Designing a minibinder against YtxC

One aspartate on the target, the putative sporulation protein YtxC from Alkaliphilus, hydrogen-bonds to the backbone at the start of the binder's first helix. Around it lie hydrophobic helical surfaces and scattered acidic side chains. All structures and binding effects here are model predictions, not experimental findings.

Target sequence (possibly a single domain): MNLLSIIVEEDLEFLKEKLNKQIQSFINEDIQLEENIINVDSAFNISYSVKIESIKNYPVSDFVNLFKYCIANALWEYIQHHEEPKLIKKILDDEFYYFEVAERAEIERIAIDILNSDNDVDVAINGDKFSRKAKIIKDLLEYFRDSNEIHLKGFITFRLKDYFIDLEDTLERAIEDFLMDREYNEFIKLLKYFVDIQESKIDLVHVVMDEEDHKYKLYDNHNKPIDNNCFNEIAKELTDYNHLTYEDILISTLITMAPSIIYIHKVSSIQQPEMIKTIAKVFTTKVKLCNGCDWCNINSKVKNNE

Starting binder: LKFLFKLYRVLKRFFERRKSGDDDDDDDFFDDFDEIADIAEYIYDKSERNGGFSGDNFFFSFVYLLYRLLYKRFR

Predicted starting complex, target first:
Amino acid sequence: MNLLSIIVEEDLEFLKEKLNKQIQSFINEDIQLEENIINVDSAFNISYSVKIESIKNYPVSDFVNLFKYCIANALWEYIQHHEEPKLIKKILDDEFYYFEVAERAEIERIAIDILNSDNDVDVAINGDKFSRKAKIIKDLLEYFRDSNEIHLKGFITFRLKDYFIDLEDTLERAIEDFLMDREYNEFIKLLKYFVDIQESKIDLVHVVMDEEDHKYKLYDNHNKPIDNNCFNEIAKELTDYNHLTYEDILISTLITMAPSIIYIHKVSSIQQPEMIKTIAKVFTTKVKLCNGCDWCNINSKVKNNE
Amino acid sequence: LKFLFKLYRVLKRFFERRKSGDDDDDDDFFDDFDEIADIAEYIYDKSERNGGFSGDNFFFSFVYLLYRLLYKRFR
Repeated sequence: MNLLSIIVEEDLEFLKEKLNKQIQSFINEDIQLEENIINVDSAFNISYSVKIESIKNYPVSDFVNLFKYCIANALWEYIQHHEEPKLIKKILDDEFYYFEVAERAEIERIAIDILNSDNDVDVAINGDKFSRKAKIIKDLLEYFRDSNEIHLKGFITFRLKDYFIDLEDTLERAIEDFLMDREYNEFIKLLKYFVDIQESKIDLVHVVMDEEDHKYKLYDNHNKPIDNNCFNEIAKELTDYNHLTYEDILISTLITMAPSIIYIHKVSSIQQPEMIKTIAKVFTTKVKLCNGCDWCNINSKVKNNE
Repeated sequence: LKFLFKLYRVLKRFFERRKSGDDDDDDDFFDDFDEIADIAEYIYDKSERNGGFSGDNFFFSFVYLLYRLLYKRFR
């Protein structure tokens, strides 16, 4: 009994690997599948047939439907691996050529990260309730109702037009993220410029992080607390109001204090290391990180007992 | 840096619009600017009530430094 045939022009070995992985369970059930591969004019025709008498565990129609579903999964993996990067590059080169080559490479990387997140909310912008994979699997299965032969290049070109639109939308989101990241990096460079042009006003500041409240304490080179409790109270009131973060307050405070050296203590206890990365980018060589030291052992108990 | 980056973007757009003379209309820009001004006024009033405690001025001093640098850049 003939099941279906697949015509593919490129990357036959990848497709064979994915097909063989998907059909392995049928081989384990002693279902006698035959695979035949013919090379014709730069294309490969992969054909499958089965001996009907080898199908013992379920009706033949259920087997055919399950087999087509397994093949659709292998074809999805081929489309995602082989075609999706080619389409992304083509869209970038044709529609977004005004970015430099290095910028288009970064935009592509961001777009691939968006696609791999498998976020149904992002894909559902058009009101669709299905993941990108589920949409393509559905289109393949609907195609297999009317035909037992698929030419992959033709199918992708003519039957996946909505998929191409979804890739364009993803690339527009990736471009927005890229431009935001670029502007943020320019802002970080500006903060570093502030640090570089200021005369040092204090020799040393100790920063002790308190993981309980996402608070910090500042100490001078004489181990005396630098009191900013009123500002921390203001920040609590503003957090609900305008989304002011403790990172915003700490970094602006450190820039204004203009220390020559910043010691950050207890860094291993910090759950969100992004603040430390930002401080290191802005203050560069002025920042020293500590996981434990003699100063920490003497002064490390961060309590709100002023 | 969510708030400070938002502040930077608002101030940058403000000075870019002054330099170019373009006043076409980004109502979101003016809402963001008013929000930032309200926060600055709140912080200033709170610092005066505390009798001039120097720690209260660190954030305001930074906002002022940022304003001046952007004014000079887009002058």

That aspartate is Asp248. Residues numbered up to 75 belong to the three-helix binder, and all higher numbers to the target. Each step makes substitutions in the incumbent, the best design so far, and is judged against it.

Step 1. Q: Describe the change in predicted affinity resulting from p.Leu4Met/p.Glu35Asp/p.Phe62His.
A: It falls, and the incumbent stays. Leu4 in helix 1 lies against target Phe187, Glu35 in helix 2 only grazes Asn242, and Phe62 in helix 3 nestles among Leu191, Phe194, Ser252 and Ile255. The variant cannot be placed reliably, but polar histidine plausibly suits that largely hydrophobic pocket poorly.

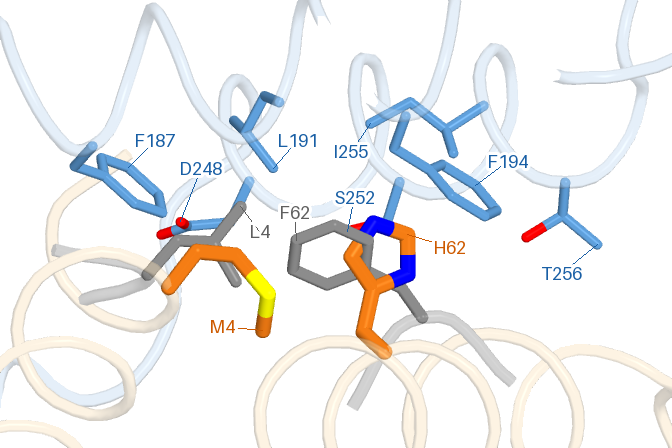
Binder p.Phe62His and p.Leu4Met near Phe187, Phe194 and Ile255, with old side chains gray, new ones orange and target residues blue. Dashes in these pictures mark polar contacts in a single prediction; some don't hold up in repeat predictions, and the text doesn't count them.

Step 2. Q: Before I order p.Leu1Phe/p.Phe5Trp/p.Lys46Arg/p.Asn50Ile, is it predicted to hurt binding?
A: Yes, predicted binding suffers, so it is dropped. Trp5, Arg46 and Ile50 keep their predecessors' partners. At the N-terminus, Phe1 trades target Tyr184 for Ile188 and loses the backbone hydrogen bond to Glu247, while Lys2 loses its own to Asp248. Larger rings may crowd this end of the binder.

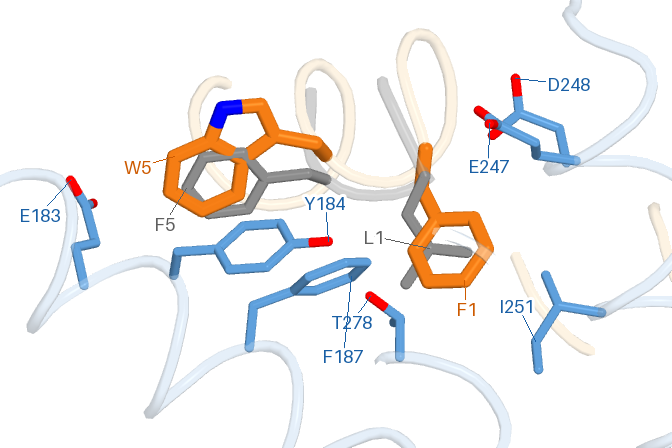
Binder p.Leu1Phe and p.Phe5Trp beside target Tyr184, Phe187 and Glu247.

Step 3. Q: True or false: p.Phe3Leu/p.Leu4Ile/p.Phe58Leu would cost the binder some predicted binding.
A: True, a great deal, and the incumbent stands. Phe3 and Leu4 hydrogen-bond through their backbones to target Asp248, while Phe58 in helix 3 covers Thr253, Thr256 and Met257. No trustworthy placement emerges for the variant. All the replacements are hydrophobic, so shape and size probably matter too.

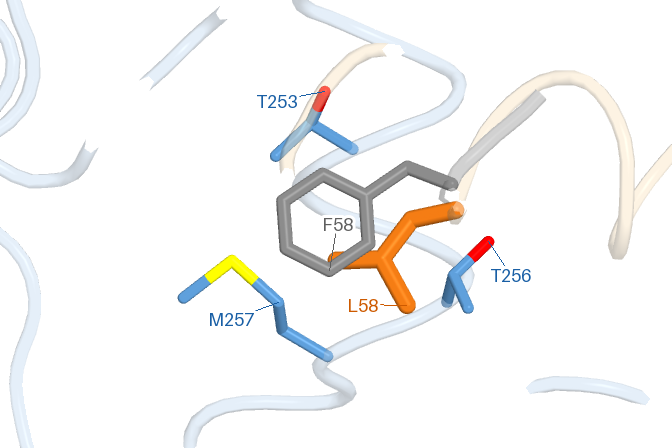
Binder p.Phe58Leu with target Thr253, Thr256 and Met257.

Step 4. Q: Does p.Leu4Phe/p.Arg9Pro/p.Tyr42Phe cost us anything in predicted binding?
A: Yes, predicted binding weakens, and nothing carries forward. The substitutions enlarge Leu4 beside target Phe187, remove Arg9's salt bridge to Glu183 and delete the hydroxyl available to Tyr42 for its hydrogen bond to Glu237. Proline also tends to break helices. With the binding mode uncertain, these causes cannot be separated.

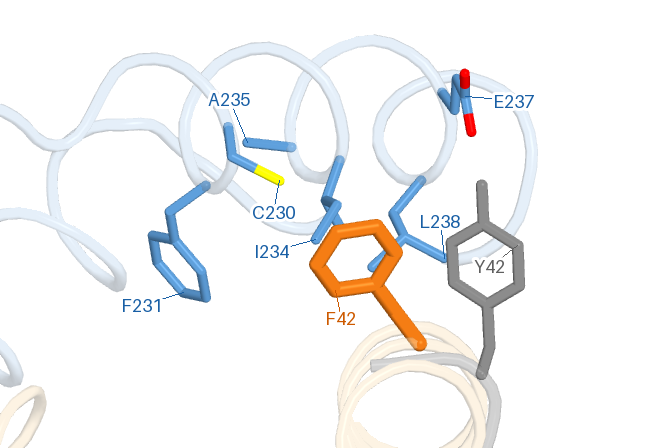
Binder p.Tyr42Phe, laid onto the earlier pose, near target Ile234, Glu237 and Leu238.

Step 5. Q: Tell me plainly whether p.Leu4His/p.Glu35Gln/p.Phe58His/p.Phe62Ile helps or harms predicted binding.
A: It harms it, and the incumbent remains. Histidines replace hydrophobic side chains against target Phe187 and Met257, and branched isoleucine replaces the ring beside Phe194; position 35 is peripheral. Poorer hydrophobic packing is a reasonable guess, though the variant has no dependable pose to inspect.

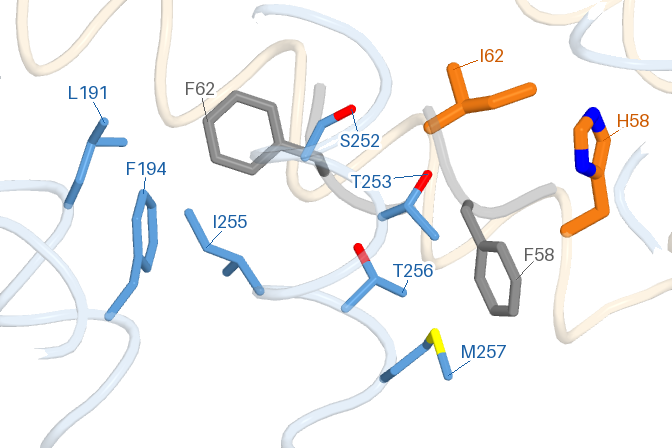
Binder p.Phe58His and p.Phe62Ile, laid onto the earlier pose, near target Phe194, Ile255 and Met257.

Step 6. Q: How does predicted affinity change with p.Gly55Ser/p.Asp56Ala/p.Leu65Arg?
A: It rises, and this becomes the incumbent. In helix 3, positions 55 and 56 previously have no steady partners; now Ser55 hydrogen-bonds to the backbone of target Asp227 and Ala56 meets Ile234. Arg65 keeps leucine's contact with Phe194 and adds a hydrogen bond to Gln198, as suits a long chain with a polar tip. Any of these may contribute.

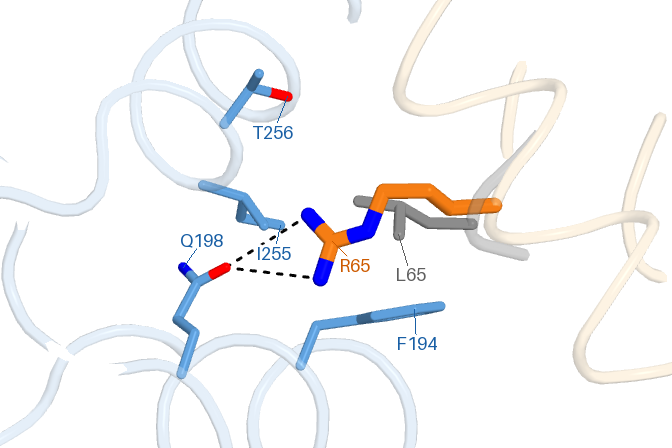
Binder p.Leu65Arg beside target Phe194 and Gln198.

Step 7. Q: Before p.Leu1Met/p.Arg49Lys/p.Phe58Tyr goes on the order sheet, is it expected to hurt binding?
A: No, the prediction is essentially neutral, and the incumbent is kept. Met1 preserves leucine's contacts, including target Phe187 and Ile251, and Tyr58 covers the same patch as phenylalanine. Position 49 has no steady partner either way. Similar chemistry appears to do a similar job.

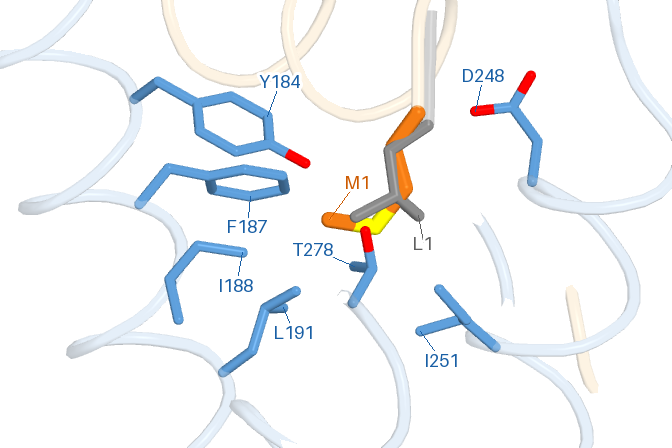
Binder p.Leu1Met among target Tyr184, Phe187, Leu191 and Ile251.

Step 8. Q: True or false: p.Lys46Ile/p.Asn50Phe/p.Ser61Glu/p.Phe62Met would weaken predicted binding.
A: False; it gains predicted binding and becomes the incumbent. In helix 2, Ile46 gives up lysine's salt bridge with target Glu237 to lie against Glu233 and Ile234. Phe50 spreads over Asn229, Cys230 and Glu233, where asparagine makes only glancing contact. Glu61 settles more firmly on Thr256, and flexible Met62 keeps Phe194, Ser252 and Ile255 while losing Leu191. Broader packing may outweigh the lost charge pair.

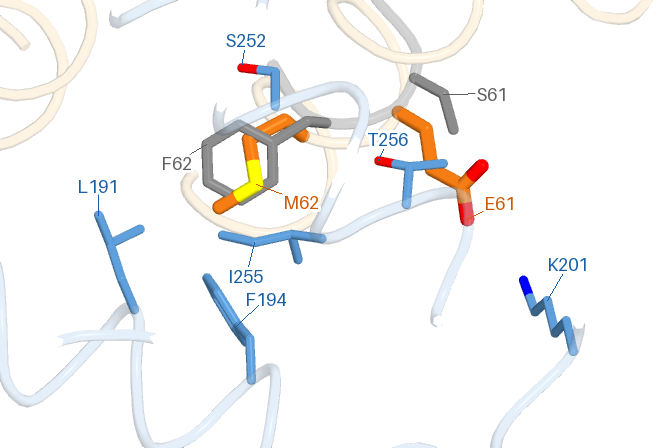
Binder p.Phe62Met and p.Ser61Glu near target Phe194, Ile255 and Thr256.

Step 9. Q: Does p.Asp38Thr/p.Arg49Tyr/p.Ser55Glu cost us any predicted binding?
A: Yes, some is lost, so the incumbent stays. Tyr49 forfeits arginine's salt bridge to target Glu233, and Thr38 loses a faint touch on Tyr241. Ser55 hydrogen-bonds to Asp227 and Thr253; Glu55 reaches Asn228 and Phe231 instead, but brings negative charge close to Asp227. Less favorable electrostatics is a likely explanation.

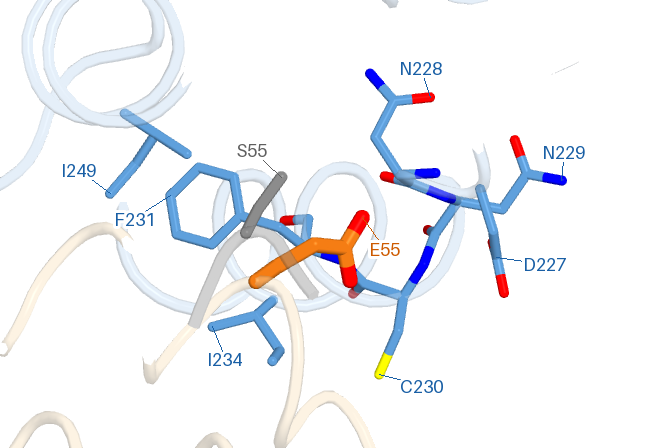
Binder p.Ser55Glu near target Asp227, Asn228 and Phe231.

Step 10. Q: Plainly, does p.Leu1Met/p.Phe58Tyr/p.Leu69Thr help or harm predicted binding?
A: It helps, and all three substitutions enter the incumbent. Met1 holds target Phe187, Leu191 and Ile251 but releases Tyr184 and Thr278. Tyr58 keeps its partners, and the smaller Thr69 retains Phe194 without Leu190. Elsewhere, Tyr42 gains a hydrogen bond to the Leu244 backbone, Phe50 meets Ile234 and Phe53 meets Cys230, suggesting better seating overall. The first two substitutions also appear in neutral step 7, but a different background and partner prevent crediting Thr69 alone.

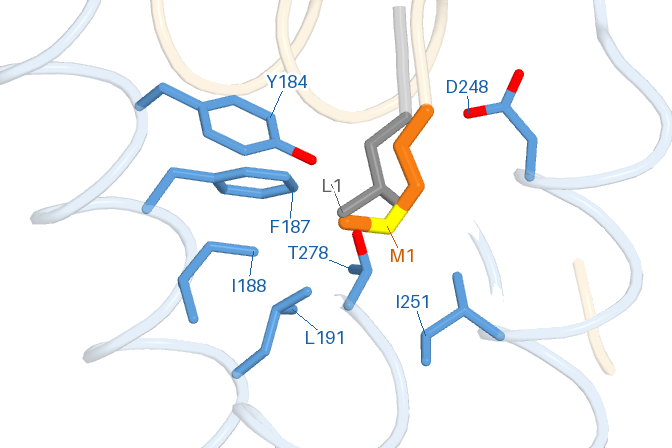
Binder p.Leu1Met beside target Phe187, Leu191 and Ile251.

Step 11. Q: Describe what p.Met1Asn/p.Leu66Tyr/p.Thr69Ile does to predicted affinity.
A: It falls sharply, leaving the incumbent in place. Short, polar asparagine replaces a methionine held among hydrophobic target residues, tyrosine adds bulk and a hydroxyl where Leu66 meets Phe187 and Phe194, and isoleucine enlarges position 69 beside Phe194. Lost packing or crowding could be responsible, but the variant's placement is too uncertain to tell.

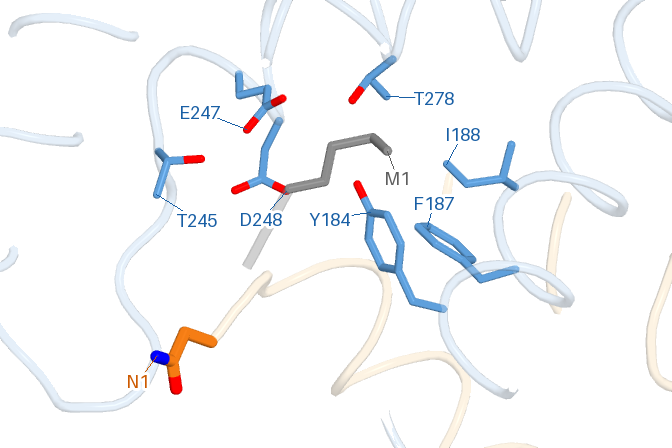
Binder p.Met1Asn, laid onto the earlier pose, near target Tyr184, Phe187 and Glu247.

Step 12. Q: Before I order p.Lys2Leu/p.Ile46Leu/p.Phe59Val, do the predictions say it hurts binding?
A: No, predicted binding is about unchanged, and the incumbent stays. Position 2 moves from target Thr245 to Phe187, Glu247 and Asp248, while Met1 loses Phe187, Leu191 and its bond to Glu247. Leu2 may partly stand in for Met1. Leu46 lets go of Leu238, whereas Val59 keeps Leu244 and adds Ile249, so gains and losses seem to balance.

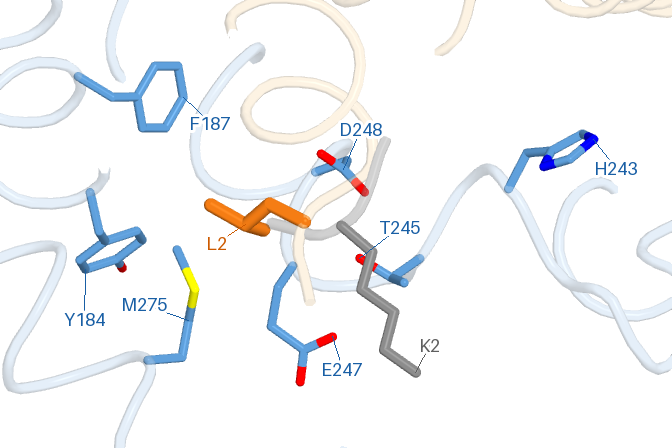
Binder p.Lys2Leu near target Phe187, Thr245, Glu247 and Asp248.

Step 13. Q: True or false: p.Lys2Ala/p.Lys6Arg/p.Leu66Phe would cost some predicted binding.
A: True, and it is set aside. Ala2 only brushes target Thr245, where lysine rests, and Arg6 loses a marginal contact with Asn242. Yet Phe66 adds Leu190 and Leu191 to leucine's Phe187 and Phe194. The contacts do not clearly explain the decline; touching more residues need not mean fitting better.

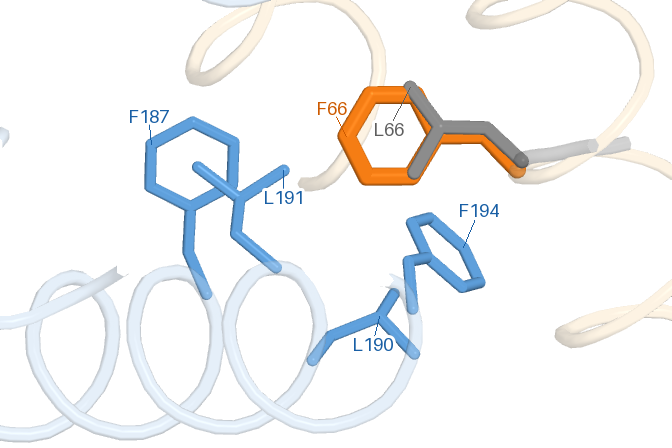
Binder p.Leu66Phe among target Phe187, Leu190, Leu191 and Phe194.

Step 14. Q: Is p.Met1Asn/p.Lys6Glu/p.Phe59His expected to cost us binding?
A: Yes, the predicted loss is large, and the incumbent holds. Asn1 leaves methionine's hydrophobic pocket and merely skims target Asn242 and His243. His59 swaps packing against Leu244 for a hydrogen bond to Ser252. Glu6 has no steady partner but makes helix 1 less positive near an acidic surface. As in step 11, asparagine at position 1 is a suspect, though never tested alone.

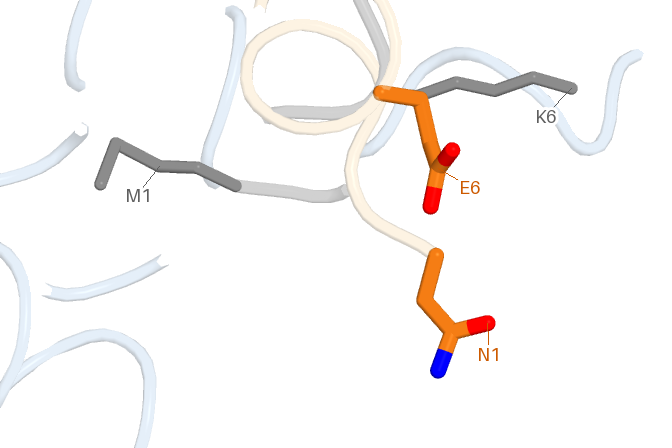
Binder p.Met1Asn and p.Lys6Glu, with the old binder laid onto the new pose and no target residue close enough to draw.

Step 15. Q: Tell me whether p.Met1Leu/p.Tyr42Lys/p.Thr69Val helps or harms predicted binding.
A: It harms it, so none is adopted. Leu1 regains target Tyr184 and Thr278 but loses Leu191, and Val69 adds Leu190. Lys42 turns to Leu238 and Tyr241, abandoning tyrosine's packing on His243 and Leu244 and its bond to the Leu244 backbone. Phe50 and Phe53 also lose their contacts, so the ring at 42 may help seat helix 2.

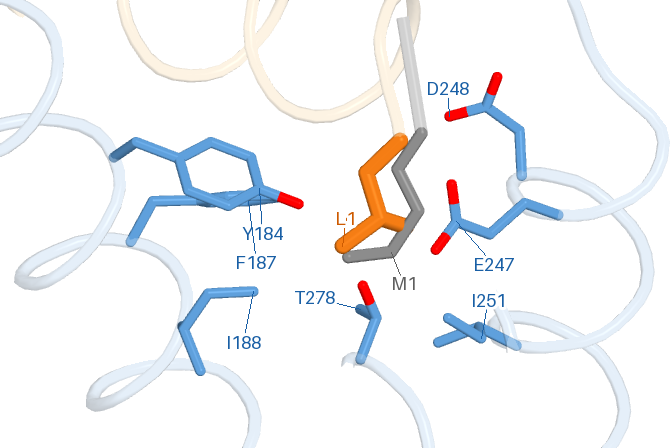
Binder p.Met1Leu near target Tyr184, Phe187, Ile251 and Thr278.

Step 16. Q: What change in predicted affinity follows p.Phe3Tyr/p.Tyr8Val/p.Phe59Leu?
A: It falls steeply, and the incumbent remains. Tyr3 adds target Asn242 and His243 but loses the backbone bond to Asp248. Val8 keeps Phe187 without reaching Leu190, and Leu59 scarcely meets Leu244. The binder shifts, and Lys12 loses its salt bridges to Glu183 and Glu186. Together, the substitutions probably unseat helix 1.

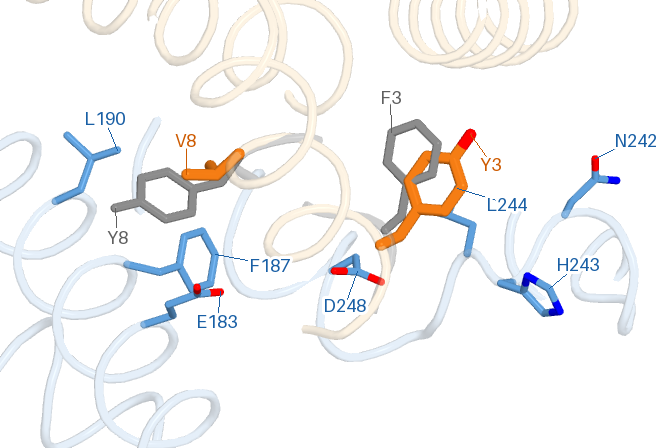
Binder p.Phe3Tyr and p.Tyr8Val near target Phe187, Leu190, Leu244 and Asp248.

Step 17. Q: Before p.Lys2Ser/p.Arg49Lys/p.Tyr58Thr goes on the order sheet, is it predicted to hurt binding?
A: Yes, predicted binding suffers badly, and it is dropped. Lys49 preserves arginine's salt bridge, now to target Glu237. Thr58 hydrogen-bonds to Thr253 but loses Met257 and the backbone bond to Thr256. Ser2 makes only light contact, and Met1 loses its hold as in step 12, this time without a hydrophobic neighbor to compensate. Both regions probably contribute.

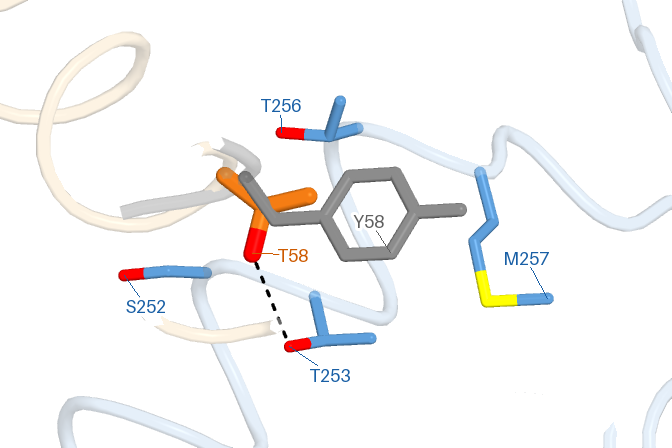
Binder p.Tyr58Thr with target Thr253, Thr256 and Met257.

The best design overall comes from step 10 and includes the substitutions of steps 6 and 8. It has a confidently modelled interface and is predicted to bind far better than the start.

Final binder: MKFLFKLYRVLKRFFERRKSGDDDDDDDFFDDFDEIADIAEYIYDISERFGGFSSANYFFEMVYRLYRTLYKRFR

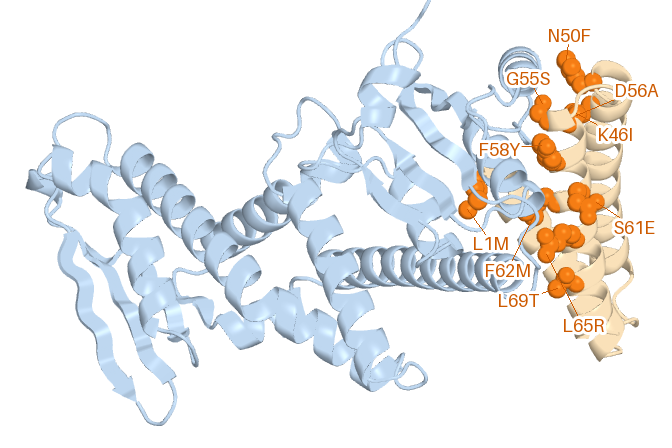
The final complex, with the target pale blue, the binder pale orange and side chains that differ from the start as orange spheres.

Because substitutions come in groups, preferences at single positions remain inferences. In helix 1 and just before it, the predictions favor methionine or leucine at position 1, with Phe3 and Leu4 presenting their backbone to target Asp248. Aromatic Phe5 and Tyr8 cover Phe187, and positive Arg9 and Lys12 face the acidic patch of Glu183 and Glu186.

Along helix 2, they favor Tyr42 against Leu244, hydrophobic side chains at 46 and 50, and a positive charge at 49. In helix 3, they favor small, polar Ser55, an aromatic ring at 58 over Thr256 and Met257, and a hydrophobic residue at 59. Target Phe194 is best served by Met62, Leu66, Thr69 and Arg65, which also reaches Gln198.

The predictions argue against polar replacements at 1, 4, 59 and 62, smaller side chains at 8 and 58, rings at 66, proline within helix 1, and negative charge beside target Asp227.